# Mutating a minibinder against a Puccinia DUF4219 protein

The binder covers a largely helical surface of a DUF4219 domain-containing protein from Puccinia. Lysines and aspartates lie at one end of this surface, a tyrosine and an asparagine near the middle, and a serine and a phenylalanine farther along, beside a loop that presents a glutamate and a valine.

Target sequence: MINPGIINHTIPSKRGKNSRALEVSGMPKINEEEFNESLVQIPLLTEENYPEWVLRMKIYLRHCELLGICTTPPPHSPDADYKKKMYEAVNIITGRLSSSSFMEVIDTENEVNPYLMWQKINSHFGMKSAAIKAKVWLEFTRLPFDGDLKSFTNACRQSLREVHSVDPQIPLDVLVCCILGKIPKRYHHIVDPLIHDQWIMTSPYNTLARIEQFDPRQDPKSV

Starting binder, 63 residues: MKERYKIKMYYIRRLGELDVKLEKGEHTEEDKKEVKELIREIEEKFPDQSPKEFKKELLELIK

Predicted starting complex, target first:
Amino acid sequence: MINPGIINHTIPSKRGKNSRALEVSGMPKINEEEFNESLVQIPLLTEENYPEWVLRMKIYLRHCELLGICTTPPPHSPDADYKKKMYEAVNIITGRLSSSSFMEVIDTENEVNPYLMWQKINSHFGMKSAAIKAKVWLEFTRLPFDGDLKSFTNACRQSLREVHSVDPQIPLDVLVCCILGKIPKRYHHIVDPLIHDQWIMTSPYNTLARIEQFDPRQDPKSV
Amino acid sequence: MKERYKIKMYYIRRLGELDVKLEKGEHTEEDKKEVKELIREIEEKFPDQSPKEFKKELLELIK
Repeated sequence: MINPGIINHTIPSKRGKNSRALEVSGMPKINEEEFNESLVQIPLLTEENYPEWVLRMKIYLRHCELLGICTTPPPHSPDADYKKKMYEAVNIITGRLSSSSFMEVIDTENEVNPYLMWQKINSHFGMKSAAIKAKVWLEFTRLPFDGDLKSFTNACRQSLREVHSVDPQIPLDVLVCCILGKIPKRYHHIVDPLIHDQWIMTSPYNTLARIEQFDPRQDPKSV
Repeated sequence: MKERYKIKMYYIRRLGELDVKLEKGEHTEEDKKEVKELIREIEEKFPDQSPKEFKKELLELIK
């Protein structure tokens, strides 16, 4: 058995005086110090450390022979031995969640189901945390029109890359409305036709490209 | 407040251990009493924040 210091039902069924102790209440039959050190080396999950966390957790669960339980849907009626592995996996995973990550991903549906829990963690932290979404969104919504049309569209593009990285499901027409709402009154001759163009209203990048094509030197009011 | 989730997971972990014993028929009447007490405590301390189907299945096993 490959074991980064932890093993719960490997070689000796005679760990301690009663070999059954190997399997139930104390999940590892390796001494507590080896188990604690191996598990403690997995950092508490945060948005910043998810790539390290998921790699180390996969390695640990694989050595405990529990990774398959986390990556395969459970059977319709799991037997007691399967349930024991499910609960062991849940305990290991939740033991290495920070308070904030626990509250973001654990719910009443997944907290006894390691497959659903593993899916939720990976989908949630593969996207970024809710706090980062709010911060990035507020930066975009507060982005002022400053300078000329080209500097404005460039600033919008940079901010939008951050928005899409943290929340790819934001409705695109909301983003377009936010962009158009920032443009000063002297450019409303550009904005007003765009509002009626359904193709523009579904693409913030096409909106920015169309805005960028207008030359302020040709606008009599900008002179 | 941050420590509350650890307390809840202790209850869930213990209930999972008892579920395995109940399913295997290796339980005692004291184990059944413990299930009832743990479910009562988790419902008092964590209303609407614990797995309903899991608790329902456990209560069926000990009825």

All structures and effects on binding described here are computed estimates, plausible but unmeasured. Every mutation is made in the binder, and each mutant is compared with the reference, the best design so far, beginning with the starting binder.

## Mutant 1: K2R + E17K

Binder Lys2, in the opening loop, rests against target Ser99, while binder Glu17 in helix 1 has no steady partner. Against the reference, predicted binding is much weaker, and no reliable complex emerges. The added positive charge may be unfavorable, but the two mutations cannot be judged separately.

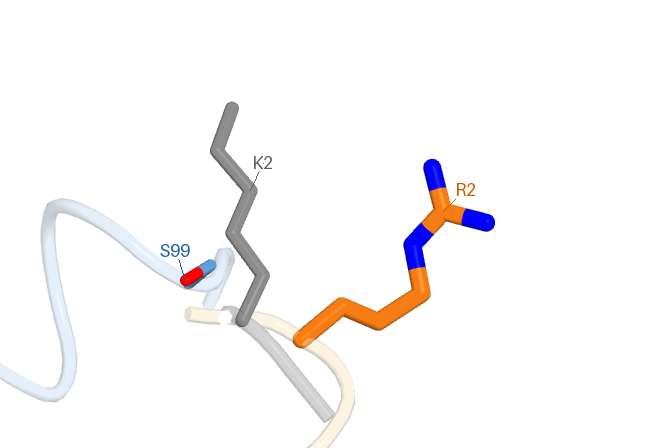
K2R on the reference pose near target Ser99, with the old side chain gray, the new one orange and target residues blue. Only one of the repeated predictions is pictured each time, with dashes for its possible hydrogen bonds; the text counts only contacts that most of the models share.

## Mutant 2: G16M

Binder Gly16, in helix 1, grazes target Tyr87. Under G16M, the interface is expected to become much weaker, with no dependable placement of the binder. Glycine allows a close approach, so a side chain here may require an adjustment that this sequence does not achieve.

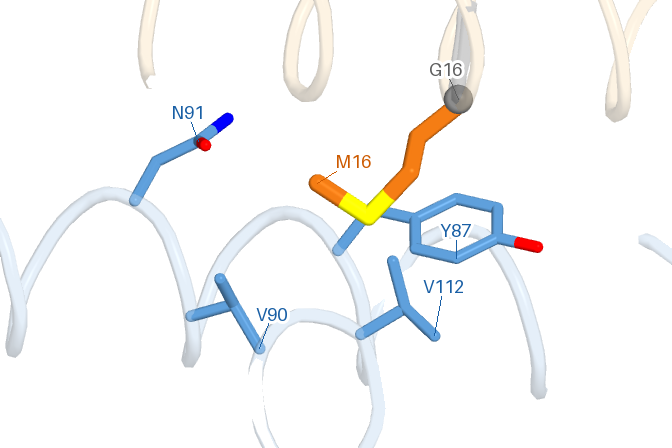
G16M on the reference pose, with target Tyr87, Val90, Asn91 and Val112.

## Mutant 3: Q49H

Gln49, in a binder loop, brushes target Thr108 and Glu111. Q49H is worth a look because it impairs predicted binding. Histidine keeps both light contacts, but binder Lys2 no longer rests on target Ser99. The local contacts do not explain the decline.

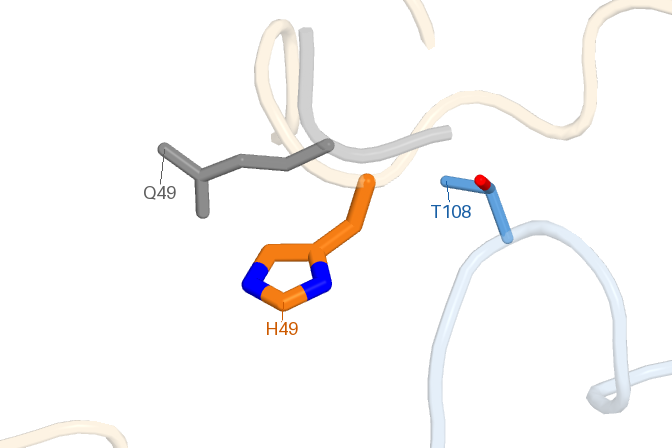
Q49H beside target Thr108.

## Mutant 4: E17Q + P51H

Binder Glu17 has no lasting contact, whereas Pro51, in a binder loop, lies against target Glu111 and Val112. The computed verdict is strongly destabilizing for binding, and the binder's position becomes uncertain. Losing proline's rigid ring may loosen the loop, although E17Q could also contribute.

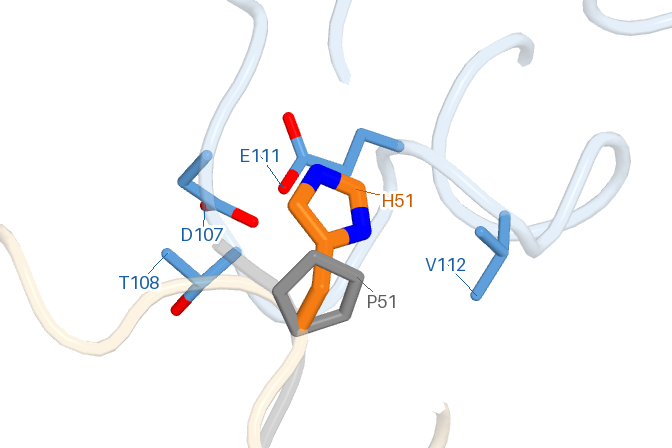
P51H on the reference pose, with target Asp107, Thr108, Glu111 and Val112.

## Mutant 5: I12N + Q49D

Binder Ile12, in helix 1, lightly touches target Glu111 and Val112, and binder Gln49 skims target Thr108 and Glu111. Relative to the reference, modelled binding is far weaker, with no settled arrangement. Asparagine removes nonpolar surface, and aspartate may repel the target's glutamate. Either could be responsible.

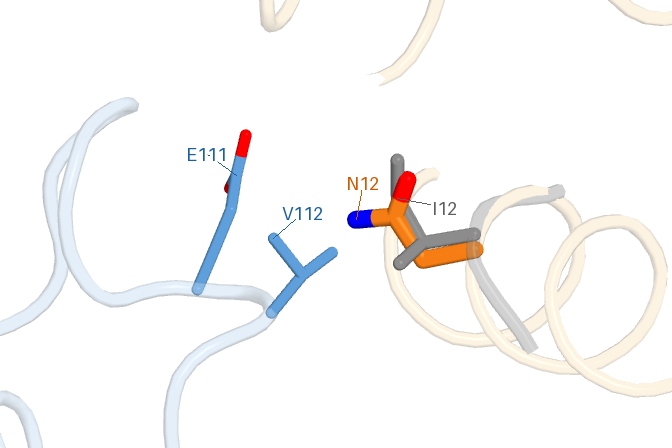
I12N on the reference pose, with target Glu111 and Val112.

## Mutant 6: R13E + D48S

Binder Arg13, in helix 1, leans on target Asn91, and binder Asp48, in a loop, just reaches target Thr108. With both mutations, the predicted interface becomes much weaker and its geometry unreliable. The shorter, acidic glutamate may be unable to replace arginine's contact, but its effect is not isolated.

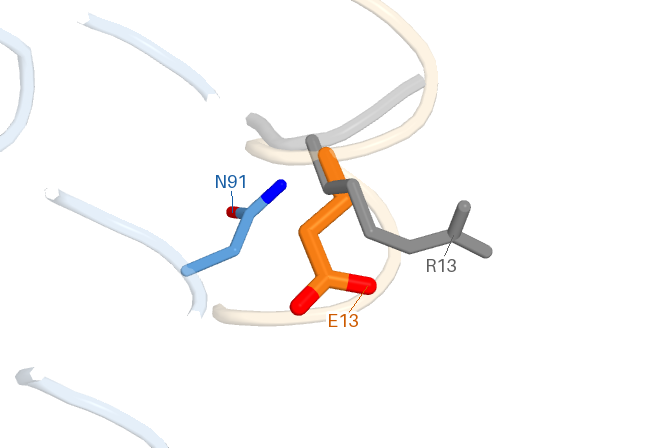
R13E on the reference pose, with target Asn91.

## Mutant 7: E23P

Binder Glu23, late in helix 1, sits against target Ala80 and forms a salt bridge with target Lys83. E23P is instructive because it severely impairs predicted binding, leaving no trustworthy complex. Proline removes both the charge and a backbone hydrogen bond donor, so it probably disturbs the helix as well as the ion pair.

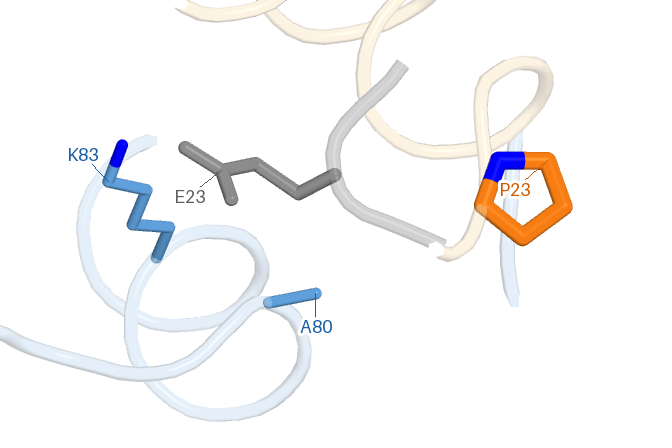
E23P on the reference pose, with target Ala80 and Lys83.

## Mutant 8: G16V

Valine replaces binder Gly16, which has only glancing contact with target Tyr87. The prediction is strongly destabilizing for binding, with no well-defined placement. Valine branches next to the backbone, which may suit neither the helix nor the space beside the tyrosine.

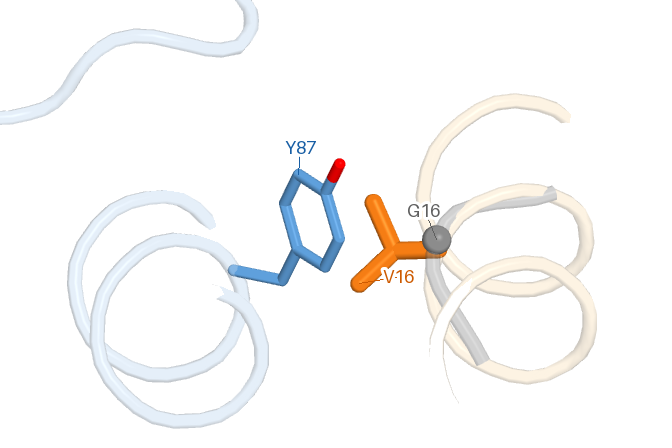
G16V on the reference pose, with target Tyr87.

## Mutant 9: K24W

Binder Lys24, near the end of helix 1, contacts target Ala80 and pairs with target Asp81. Compared with the reference, K24W is predicted to bind far more weakly and cannot be placed with confidence. Tryptophan cannot form the salt bridge, but its bulk may be the larger problem.

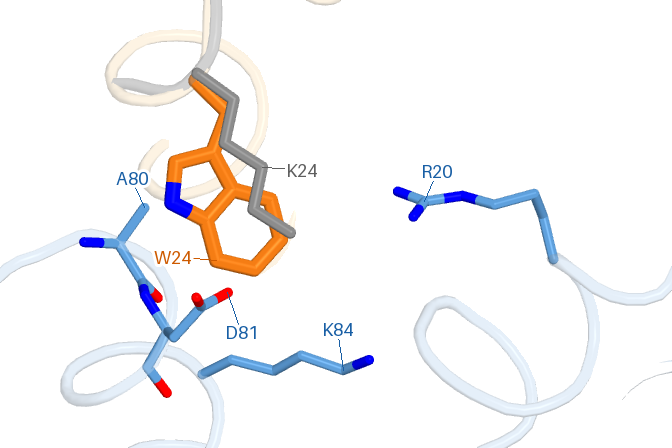
K24W on the reference pose, with target Arg20, Ala80, Asp81 and Lys84.

## Mutant 10: K2E

This mutation reverses the charge of binder Lys2, which rests on target Ser99. Under K2E, the interface is expected to become stronger, and this mutant becomes the reference. Glutamate only grazes the serine, so contacts do not explain the gain. A more favorable charge balance is one possibility.

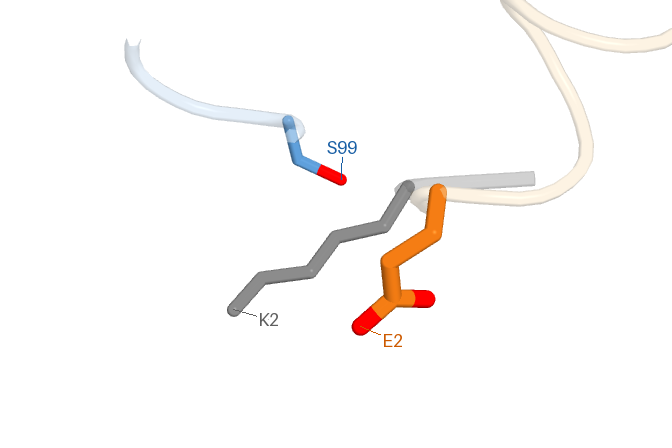
K2E beside target Ser99.

## Mutant 11: Y5L + F54I

Binder Tyr5, in helix 1, lies against target Ser99 and Phe102, and binder Phe54, in helix 3, against target Tyr87 and Val112. The pair merits attention because it greatly impairs computed binding. No reliable complex remains. Smaller aliphatic side chains may fail to cover what the rings did, though either loss could dominate.

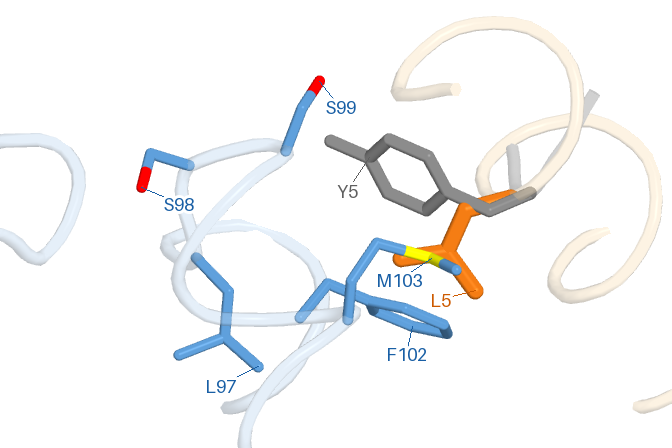
Y5L on the reference pose, with target Leu97, Ser98, Ser99, Phe102 and Met103.

## Mutant 12: V20K

Binder Val20, in helix 1, nestles among target Lys83, Lys84 and Tyr87. The modelled verdict on V20K is strongly destabilizing for binding, with the binder's position unresolved. A positive charge beside two target lysines probably turns compact nonpolar packing into repulsion.

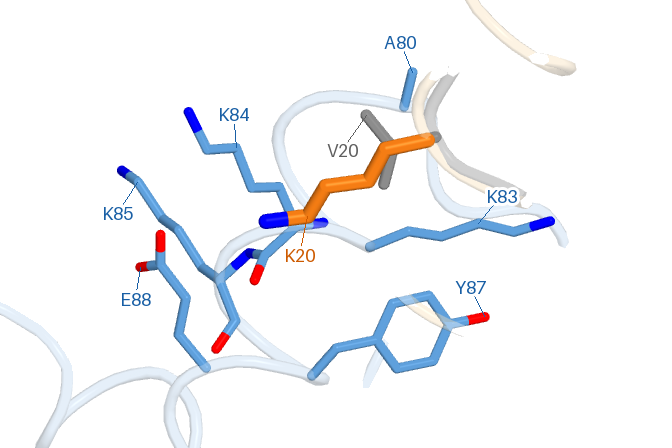
V20K on the reference pose, with target residues including Lys83, Lys84 and Tyr87.

## Mutant 13: Y10A

Binder Tyr10, in helix 1, makes no consistent contact with the target. Against the reference, predicted binding is stronger, so Y10A is carried forward with K2E. Alanine has no steady partner either, and contacts leave the gain unexplained. Its preference for helices may help.

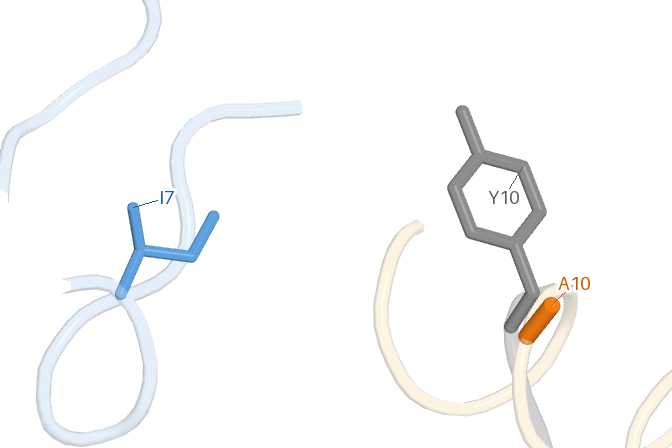
Y10A with target Ile7.

## Mutant 14: E3T

Binder Glu3, in the opening loop, has no regular partner on the target. Under E3T, the predicted interface is about as strong as before, and the reference stays. Threonine also finds no steady contact. The binder shifts and its Pro51 leaves target Glu111, apparently at little cost.

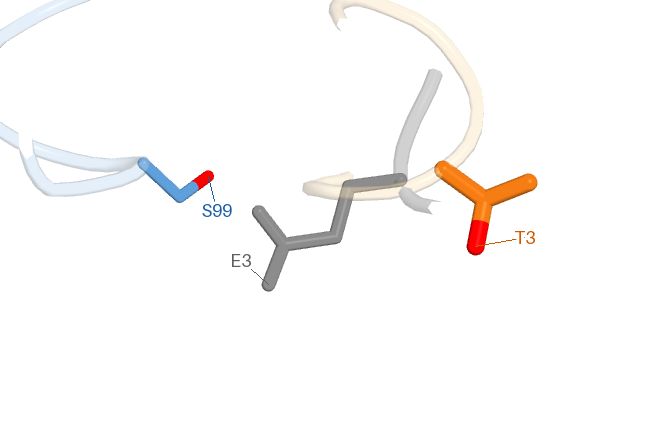
E3T with target Ser99.

## Mutant 15: D19R

Binder Asp19, in helix 1, lies against target Lys83 and Tyr87, forming a salt bridge with the first and a hydrogen bond with the second. D19R deserves a look because it sharply impairs predicted binding, giving no dependable arrangement. The long, positive arginine probably disrupts both bonds and repels the lysine.

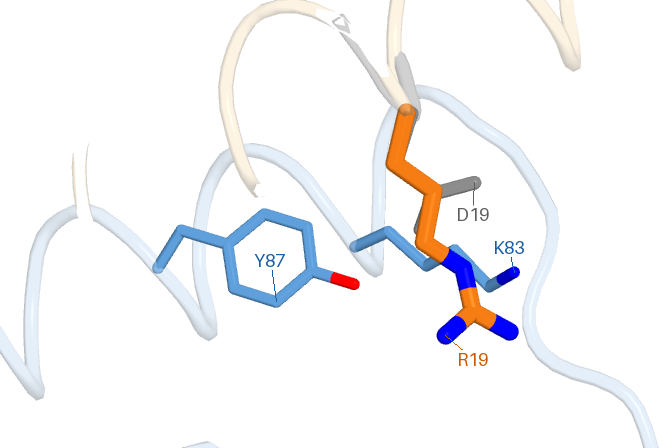
D19R on the reference pose, with target Lys83 and Tyr87.

## Mutant 16: G16M + P51R

In the reference, binder Gly16 skims target Tyr87 and binder Pro51 rests on target Glu111. The computed verdict is roughly neutral for binding, so neither mutation is kept. The binder, however, docks differently. Its Met16 meets target Ser99, Phe102 and Met103, while its Arg51 hydrogen-bonds to target Thr94 and contacts target Gly95. These interactions may offset those given up.

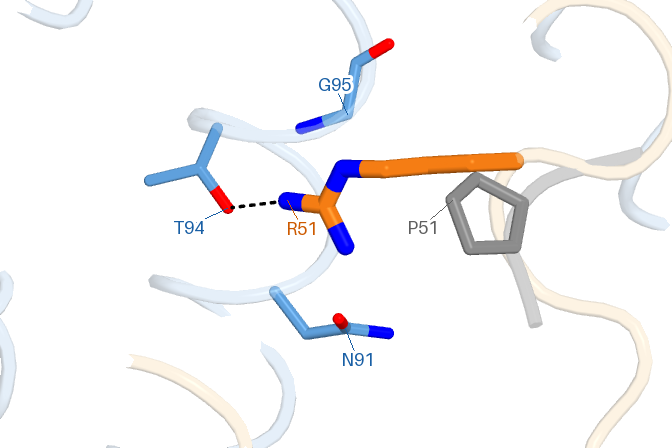
P51R with target Asn91, Thr94 and Gly95, the reference binder overlaid on the mutant's pose.

## Mutant 17: G16V

Valine again replaces binder Gly16 at the edge of target Tyr87, now alongside K2E and Y10A. Relative to the reference, predicted binding is far weaker. The binder adopts a different pose, with its Val16 against target Pro4, Ser99, Phe102 and Met103. Valine presumably fits the original site poorly, and the new contacts seem not to compensate.

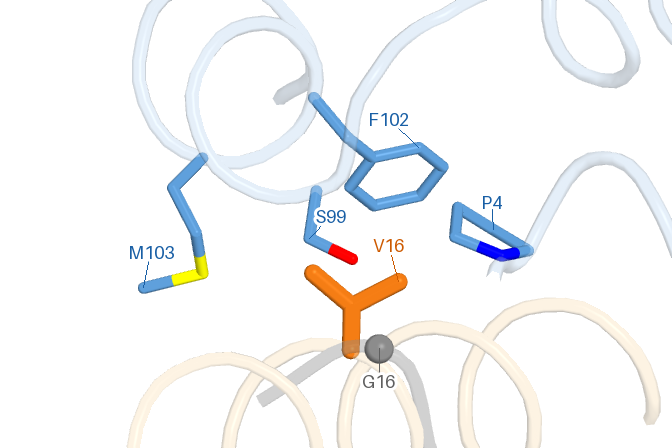
G16V with target Pro4, Ser99, Phe102 and Met103, the reference binder overlaid on the mutant's pose.

## Mutant 18: G16M + K24S

Binder Gly16 grazes target Tyr87, while binder Lys24 contacts target Ala80 and pairs with target Asp81. Under G16M + K24S, the interface is expected to become stronger, and both mutations are kept.

The binder shifts, and its Met16 settles against target Tyr87, Val90 and Val112. Binder Ser24 only brushes target Ala80, with no salt bridge. Binder Tyr5 and Arg13 gain hydrogen bonds to target Ser99 and Thr94, respectively, and binder Glu23 reaches target Asp79. In exchange, binder Pro51 leaves target Glu111, and binder Phe54 leaves target Tyr87.

The small serine may permit a shift that lets flexible methionine fill a nonpolar patch. G16M alone fares badly in mutant 2, but that design also lacks K2E and Y10A, so neither new mutation can take the credit alone.

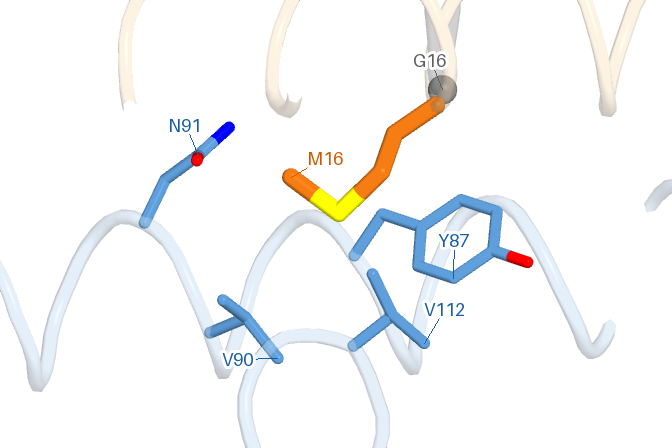
G16M with target Tyr87, Val90, Asn91 and Val112.

## What the target wants from a binder

The best design of the series is K2E + Y10A + G16M + K24S. Its interface is modelled with confidence, and its predicted binding is far better than that of the starting binder.

Final sequence: MEERYKIKMAYIRRLMELDVKLESGEHTEEDKKEVKELIREIEEKFPDQSPKEFKKELLELIK

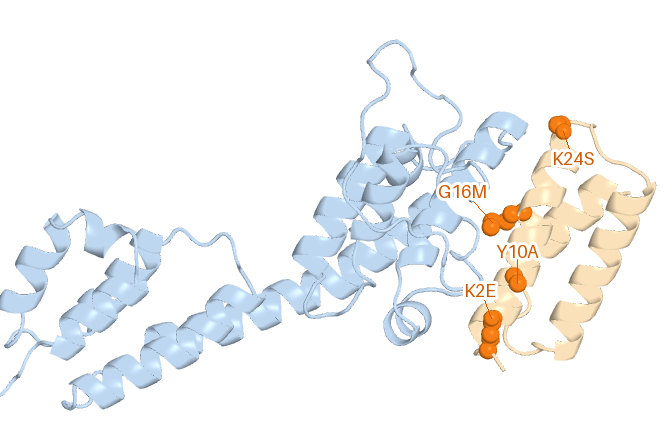
The final complex, with the target pale blue, the binder pale orange and side chains that differ from the start as orange spheres.

The predictions favor an interface carried by one face of binder helix 1. At one end, acidic Asp19 and Glu23 pair with target Lys83, while the binder's compact, nonpolar Val20 fits against target Lys83, Lys84 and Tyr87. In the middle, binder Arg13 supplies hydrogen bonds to target Asn91 and Thr94. A flexible methionine at binder position 16 covers the neighboring nonpolar patch, though it is favored only in the design that also has Glu2, Ala10 and Ser24.

At the other end, the binder's aromatic Tyr5 and nonpolar Met9 cover target Phe102, and its basic Lys8 and nonpolar Ile12 meet target Glu111. From helix 3, binder Phe54 lays a ring against target Val112. Outside the main contacts, the predictions prefer glutamate at binder position 2 and alanine at 10.

They disfavor positive charge at binder positions 19 and 20, valine at 16, proline at 23 and tryptophan at 24. Double mutants also suggest caution in replacing binder Tyr5, Ile12, Arg13, Glu17, Pro51 or Phe54, although their individual contributions remain unresolved.